Scientist: The target is the bacterial protein RlfB: MTLPPFLNLPDEAAYRAHFNANFVHAEVTTHHGIRVHFKEADFGHAFFESTQRNGVKDQFSADRSQRMDWILHTINDANADWYKGWIRRTKTYDSTRSVAVACGDFVVVLRFHARRDGQLAANFMTCYFADNSIGKIRQSPAWALEECRTALGV

The starting minibinder is: MLLKEYAKKIKFSSASERDVFAKIVGELIADVYKLFKEAGYDPKELMFYAEDYMDERFDNLARKSGISEEKIDKMYDAAVEIIEEVIKNL

Predicted structure:
């Protein structure tokens, strides 16, 4: 699948409206058919960047936002690479938390959960262009759908 | 007070590091109270939200700051303890 062109909108409000319309208020799924939920609050995290080397995201980033539609392409690309998440507290890899989906250097981070009806679903956590960190992500164990289902009892 | 007590256990390299930790955890505590009072989240739902929040925020801090992974891990563990206590006492 070819990555979409950069999204070129005039300002933060336009990018926020695009996110709300196409992700928060839309039915988004992975190529597995797994529903991915997005929240309005995700915008202020995923599309802002730190102006200081302290990790506090305090400035809107058009650079991050221009790749917004890459989220959908990445989770729908059957050839994208899926990796287990690292759990800091247990120092183990996990099939359900902080799962990374990589298409080239672009990363989408998801958390999986079981719905009451027994279906697998995911929450969007963030996305970013990994640059120098992609190698560390790609050294993580491969994520597998059936391991994820087993971990959640679905 | 609880936040200040737990923050003392962390050997911060600077006031800026301490302030970032306090900001992350303080905002999370505010969100937890809001979700409890306004959206009716139960303790399991609150903990699920909190884990997502902490996982992403501390991973972002690890990627974007000069703070060592060891110290990030200690901050994360402290944040977990604080949030578990907050939820327990709702």
């Amino acid at each position: 699948m070819t990555l979409p062109p950069f999204l070129n909108l005039p300002d933060e409000a336009a990018y926020r409206a695009h996110f709300n319309a196409n992700f928060v208020h839309a039915e988004v799924t992975t190529h597995h058919g797994i529903r991915v939920h997005f929240k309005e609050a995700d915008f202020g995290h995923a599309f802002f960047e730190s102006t200081q080397r302290n990790g506090v995201k305090d400035q809107f980033s058009a650079d991050r936002s221009q790749r917004m539609d890459w989220i959908l392409h990445t989770i729908n690309d059957a050839n994208a690479d899926w990796y287990k998440g690292w759990i800091r507290r247990t120092k183990t890899y996990d099939s359900t938390r902080s799962v990374a989906v990589a298409c080239g250097d672009f990363v989408v981070v998801l958390r999986f959960h079981a719905r009451r009806d027994g279906q697998l679903a995911a929450n969007f956590m963030t996305c970013y262009f990994a640059d120098n960190s992609i190698g560390k992500i790609r050294q993580s164990p491969a994520w597998a759908l059936e391991e994820c289902r087993t971990a959640l009892g679905v | 007070m609880l936040l200040k007590e737990y923050a003392k256990k962390i050997k911060f390299s600077s006031a800026s590091e301490r302030d970032v930790f306090a900001k992350i955890v303080g905002e999370l505590i505010a969100d937890v109270y809001k979700l409890f009072k306004e959206a009716g989240y139960d303790p399991k739902e609150l903990m699920f939200y909190a884990e997502d929040y902490m996982d992403e925020r501390f991973d972002n801090l690890a990627r974007k700051s000069g703070i060592s992974e060891e110290k990030i891990d200690k901050m994360y563990d402290a944040a977990v303890e604080i949030i578990e206590e907050v939820i327990k006492n709702l």

Structures and binding outcomes here are all computed predictions, not measurements.

What do V20A, E56D and V80L do together?

Colleague: That mutant is predicted to bind worse. Originally, the binder's Val20 in helix 2 touches target Asn54 and Val56, Glu56 in helix 3 hydrogen-bonds to target His45, and Val80 in helix 4 meets target Arg89. The mutant cannot be placed reliably, so its contacts are unknown.

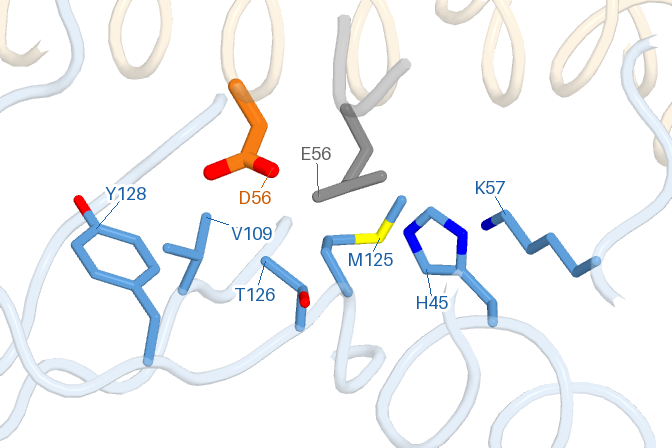
E56D near target His45, Met125 and Thr126, with the old side chain gray, the new one orange and target residues blue. Here and below, any dashes link polar atoms that lie close in one sampled model; the discussion ignores those that don't recur across predictions.

Scientist: How about K64Q?

Colleague: Predicted binding is about the same, so the starting design remains the incumbent. The binder's Lys64, in helix 3, sits near the like-charged target Arg64. Glutamine removes that charge but only grazes the target loop around Arg53.

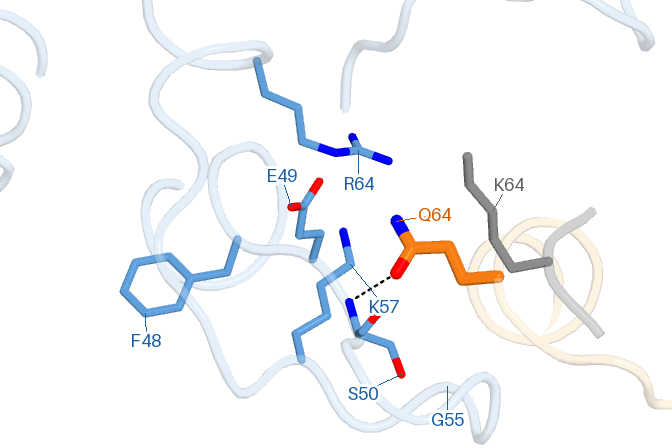
K64Q near target Ser50, Gly55 and Arg64.

Scientist: And V80L alone?

Colleague: It is predicted to bind worse, with no dependable placement. Leucine may fit poorly where valine meets target Arg89. This swap could account for the earlier triple's loss, leaving its partners unjudged.

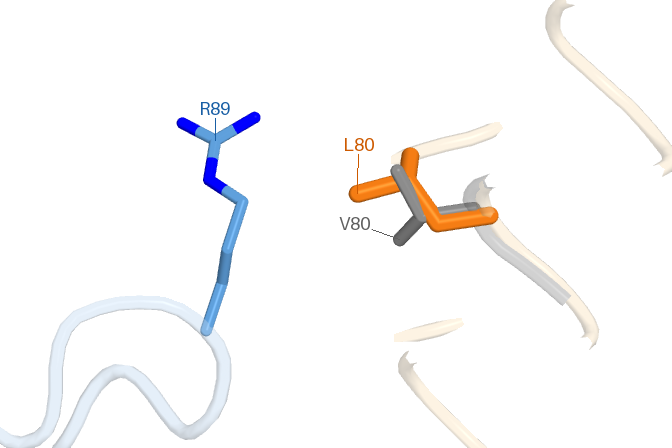
V80L beside target Arg89.

Scientist: What about Y49D, D52F and K64Q, all in helix 3?

Colleague: This mutant is predicted to bind far better and becomes the incumbent. Asp49 forms a salt bridge to target Arg111, where tyrosine had no stable contact. Position 52 gives up its own bridge to Arg111, and its new ring lies against target Val109, Met125 and Thr126. The binder shifts, and Gln64 now hydrogen-bonds to the backbone of target Asn54 and Gly55. Covering a largely nonpolar patch while still pairing the arginine plausibly helps, though no swap earns sole credit.

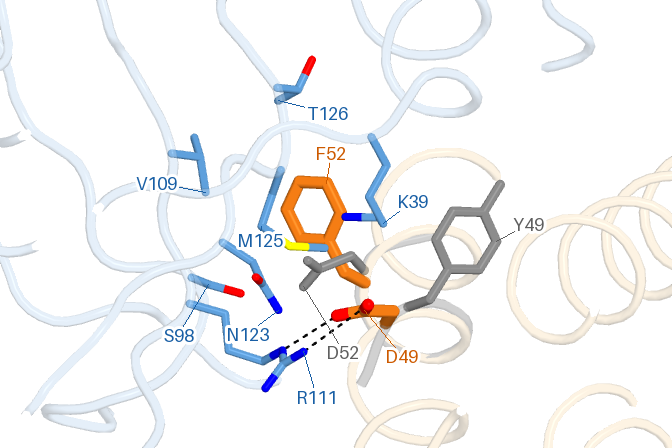
D52F and Y49D near target Val109, Arg111 and Met125, with the old binder overlaid on the new pose.

Scientist: What happens with Y53E, E56H and L61R?

Colleague: Predicted binding is far worse, and no reliable pose emerges. In the incumbent's helix 3, Tyr53 rests against target His45, Glu56 pairs with target Lys57, and Leu61 touches target Asn54. The swaps remove an aromatic ring and an acid and add positive charge near a basic surface; any could contribute.

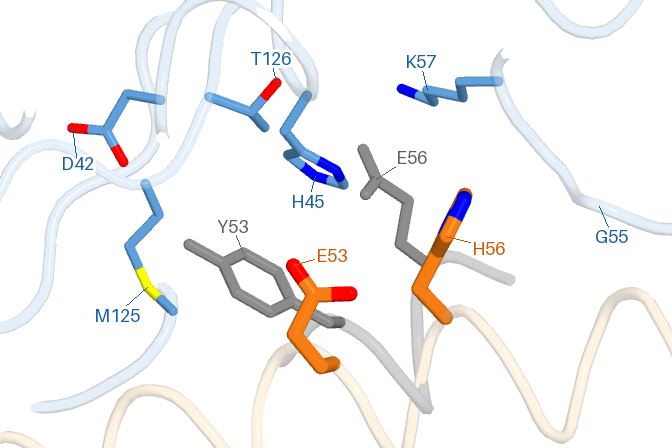
E56H and Y53E near target His45, Lys57 and Met125.

Scientist: And K34E with Y76F?

Colleague: The pair is predicted to bind better, giving a new incumbent. Position 34 in helix 2 makes no lasting contact either way. In helix 4, Phe76 lies against target Arg88 and Arg89, as tyrosine did. Elsewhere, the binder's Asp55 gains a salt bridge to Arg88. A more negative binder may suit this basic site, but the swapped residues' contacts don't explain the gain.

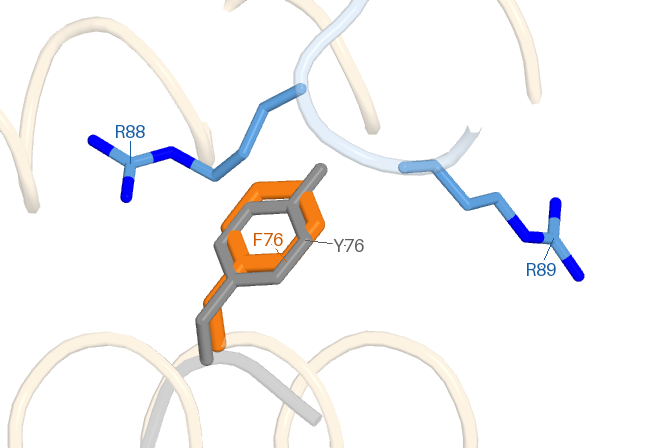
Y76F beside target Arg88 and Arg89.

Scientist: How do E38W and F58D fare?

Colleague: They are predicted to bind far worse, with the placement uncertain. The binder's Glu38, in helix 2, had touched target Lys39 and hydrogen-bonded to the backbone of target Glu40. Phe58 in helix 3 only skims target Arg88, so it may mainly support the binder's fold. Either swap could be responsible.

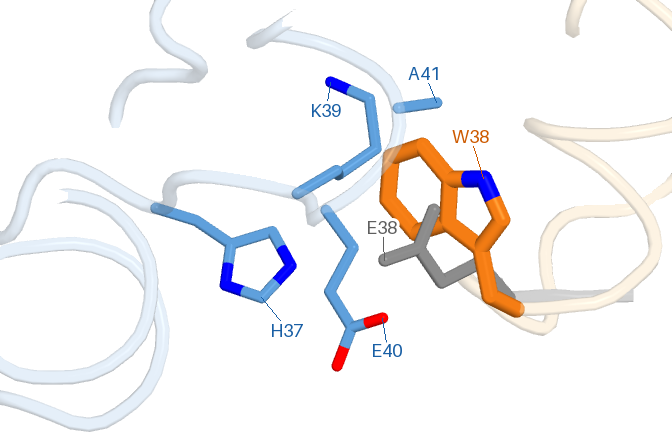
E38W near target Lys39 and Glu40, with the mutant overlaid on the earlier pose.

Scientist: What does A39Y do?

Colleague: It is predicted to bind better and takes over as the incumbent. Alanine in helix 2 had no consistent contact. Tyrosine reaches target Lys39 and hydrogen-bonds to the backbone of target Glu40, while the binder's loop residue Tyr41 also engages Lys39, replacing Glu38. A long ring with a polar tip seems suited to this edge.

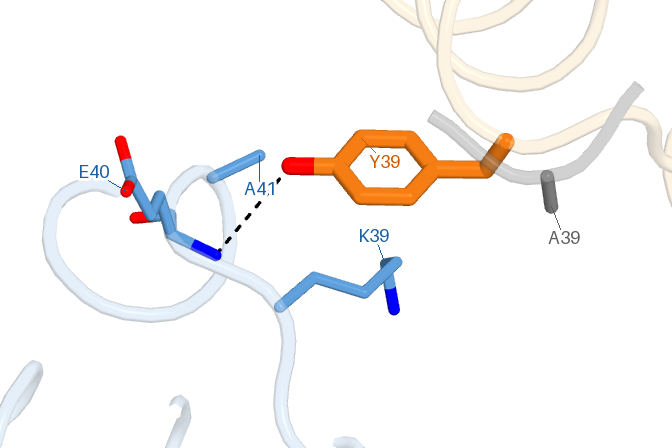
A39Y beside target Lys39, Glu40 and Ala41.

Scientist: And E45W?

Colleague: That one is predicted to bind far worse. The binder's Glu45, in helix 3, forms a salt bridge with target Arg111. Tryptophan instead touches target Arg97 and Leu152, which apparently cannot make up for the lost charge pair.

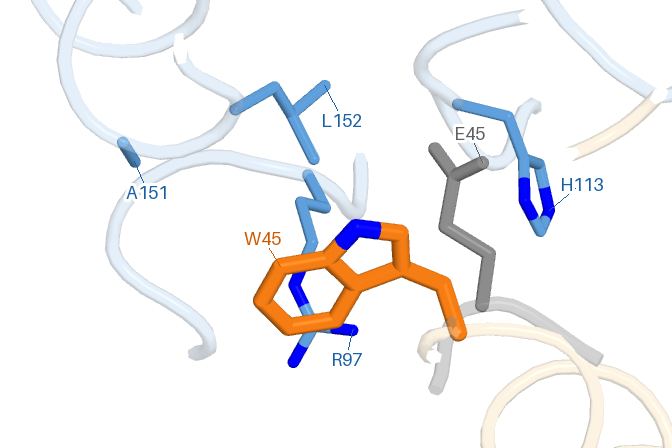
E45W near target Arg97 and Leu152, with the old binder overlaid on the new pose.

Scientist: What about Y39Q, F58W and E84Y?

Colleague: Far worse binding is predicted. Gln39 only brushes target Lys39 and loses tyrosine's backbone hydrogen bond, and the binder's Tyr41 lets go too. Trp58 finds no stable contact, and Tyr84 in helix 4 forfeits glutamate's salt bridge to target Arg89. Their shares of the loss cannot be separated.

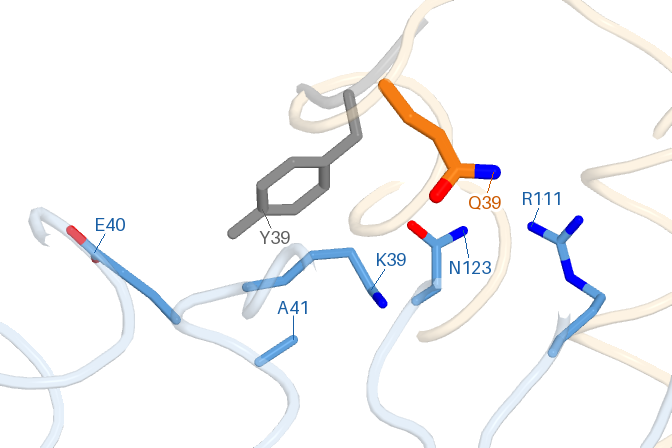
Y39Q near target Lys39, Glu40 and Asn123.

Scientist: How about Q64L with F76E?

Colleague: This pair is predicted to bind far worse. Leu64 still touches target Arg53, but its side chain cannot make glutamine's hydrogen bonds to target Ser50, Asn54 and Gly55. Glu76 trades the ring's contacts for a salt bridge to target Arg88, while the binder's Asp55 and Glu84 lose their bridges. A new charge pair need not mean a net gain.

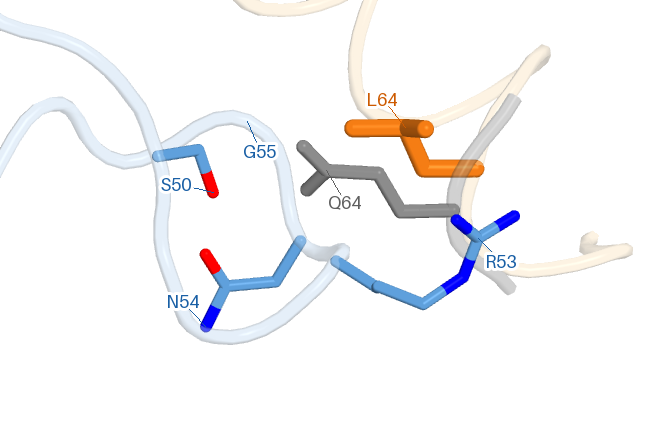
Q64L beside target Ser50, Arg53, Asn54 and Gly55.

Scientist: And L35Y with D59S?

Colleague: Predicted binding is essentially unchanged, so neither is kept. In helix 2, Tyr35 retains leucine's contact with target Lys39 and adds a hydrogen bond to target His45. In helix 3, Ser59 replaces a salt bridge to target Arg88 with a hydrogen bond. The effects may be small or may cancel.

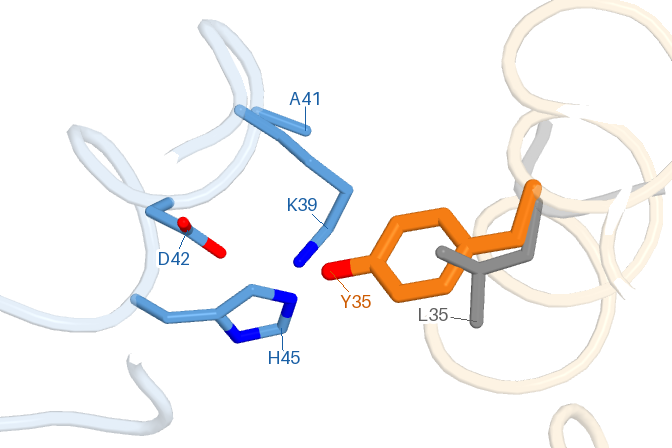
L35Y near target Lys39 and His45.

Scientist: What comes of D49A, E56Q and E84D?

Colleague: The mutant is predicted to bind far worse. Ala49 loses target Arg111 and Met125. Gln56 exchanges the salt bridge to target Lys57 for hydrogen bonds to target His45 and the Met125 backbone. The shorter Asp84 no longer holds target Arg89. Losing these charge pairs together is a likely cause.

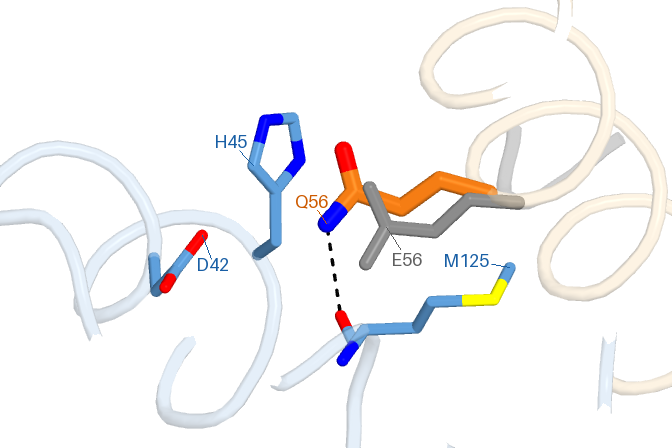
E56Q near target His45 and Met125, with the old binder overlaid on the new pose.

Scientist: And E27W?

Colleague: The prediction is far worse binding, without a trustworthy pose. The binder's Glu27, in helix 2, lies against target Val56. Tryptophan might crowd that loop, or the lost negative charge might matter; the contacts cannot say.

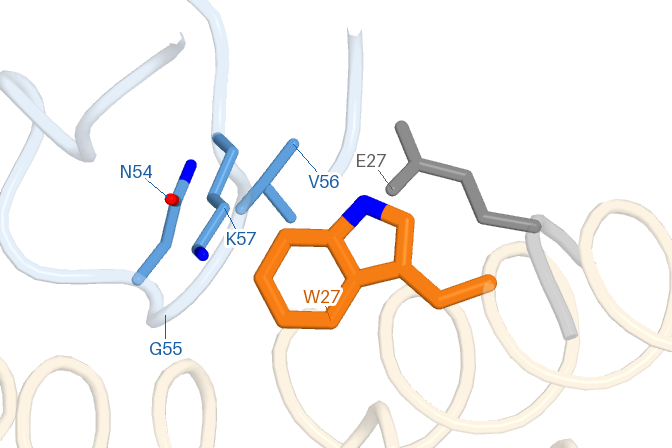
E27W near target Asn54, Val56 and Lys57, with the mutant overlaid on the earlier pose.

Scientist: What about E27G, E45F and D59M?

Colleague: Together they are predicted to bind far worse. Gly27 loses target Val56, Phe45 touches target Arg111 without a salt bridge, Met59 loses target Arg88, and the binder shifts. Every swap removes an acid facing a basic site, though glycine could also weaken the helix.

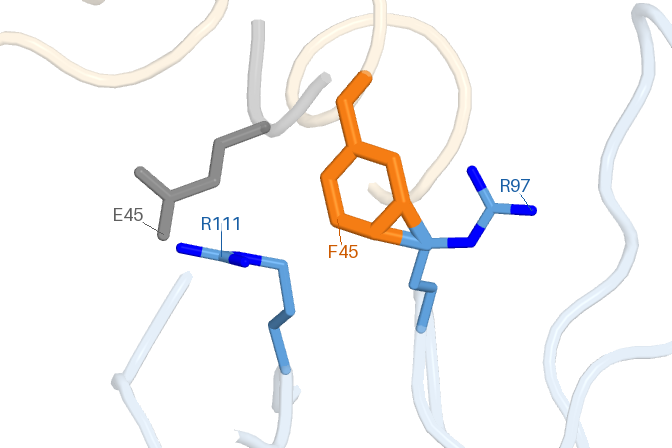
E45F near target Arg97 and Arg111, with the old binder overlaid on the new pose.

Scientist: Which design comes out best overall?

Colleague: The one carrying K34E, A39Y, Y49D, D52F, K64Q and Y76F. It has a confidently modelled interface and is predicted to bind far better than the start. Its sequence is: MLLKEYAKKIKFSSASERDVFAKIVGELIADVYELFKEYGYDPKELMFDAEFYMDERFDNLARQSGISEEKIDKMFDAAVEIIEEVIKNL

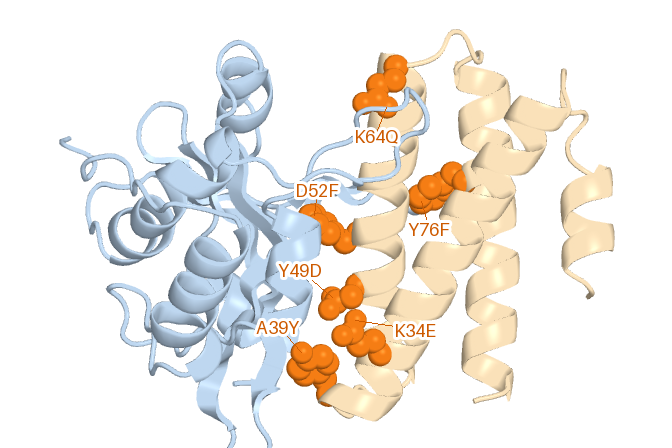
The final complex, with the target pale blue, the binder pale orange and the changed side chains as orange spheres.

Scientist: So what does RlfB want from a binder?

Colleague: The predictions favor acids around an aromatic center. The binder's Glu45 and Asp49 pair with target Arg111, Glu56 with Lys57, Glu51 with Arg89 and Arg97, Glu84 with Arg89, and Asp55, Asp59 and Asp73 with Arg88.

They also favor binder rings: Phe52 over target Val109 and Met125, Tyr53 by His45, Phe76 against Arg88 and Arg89, and Tyr39 beside Lys39. Binder Gln64 supplies hydrogen bonds to the loop around target Asn54. Several of these preferences rest on combined swaps.

The clearest things to avoid are tryptophan at binder positions 27 or 45 and, at least in the starting design, leucine at 80. Removing several interface acids at once is also predicted to weaken binding.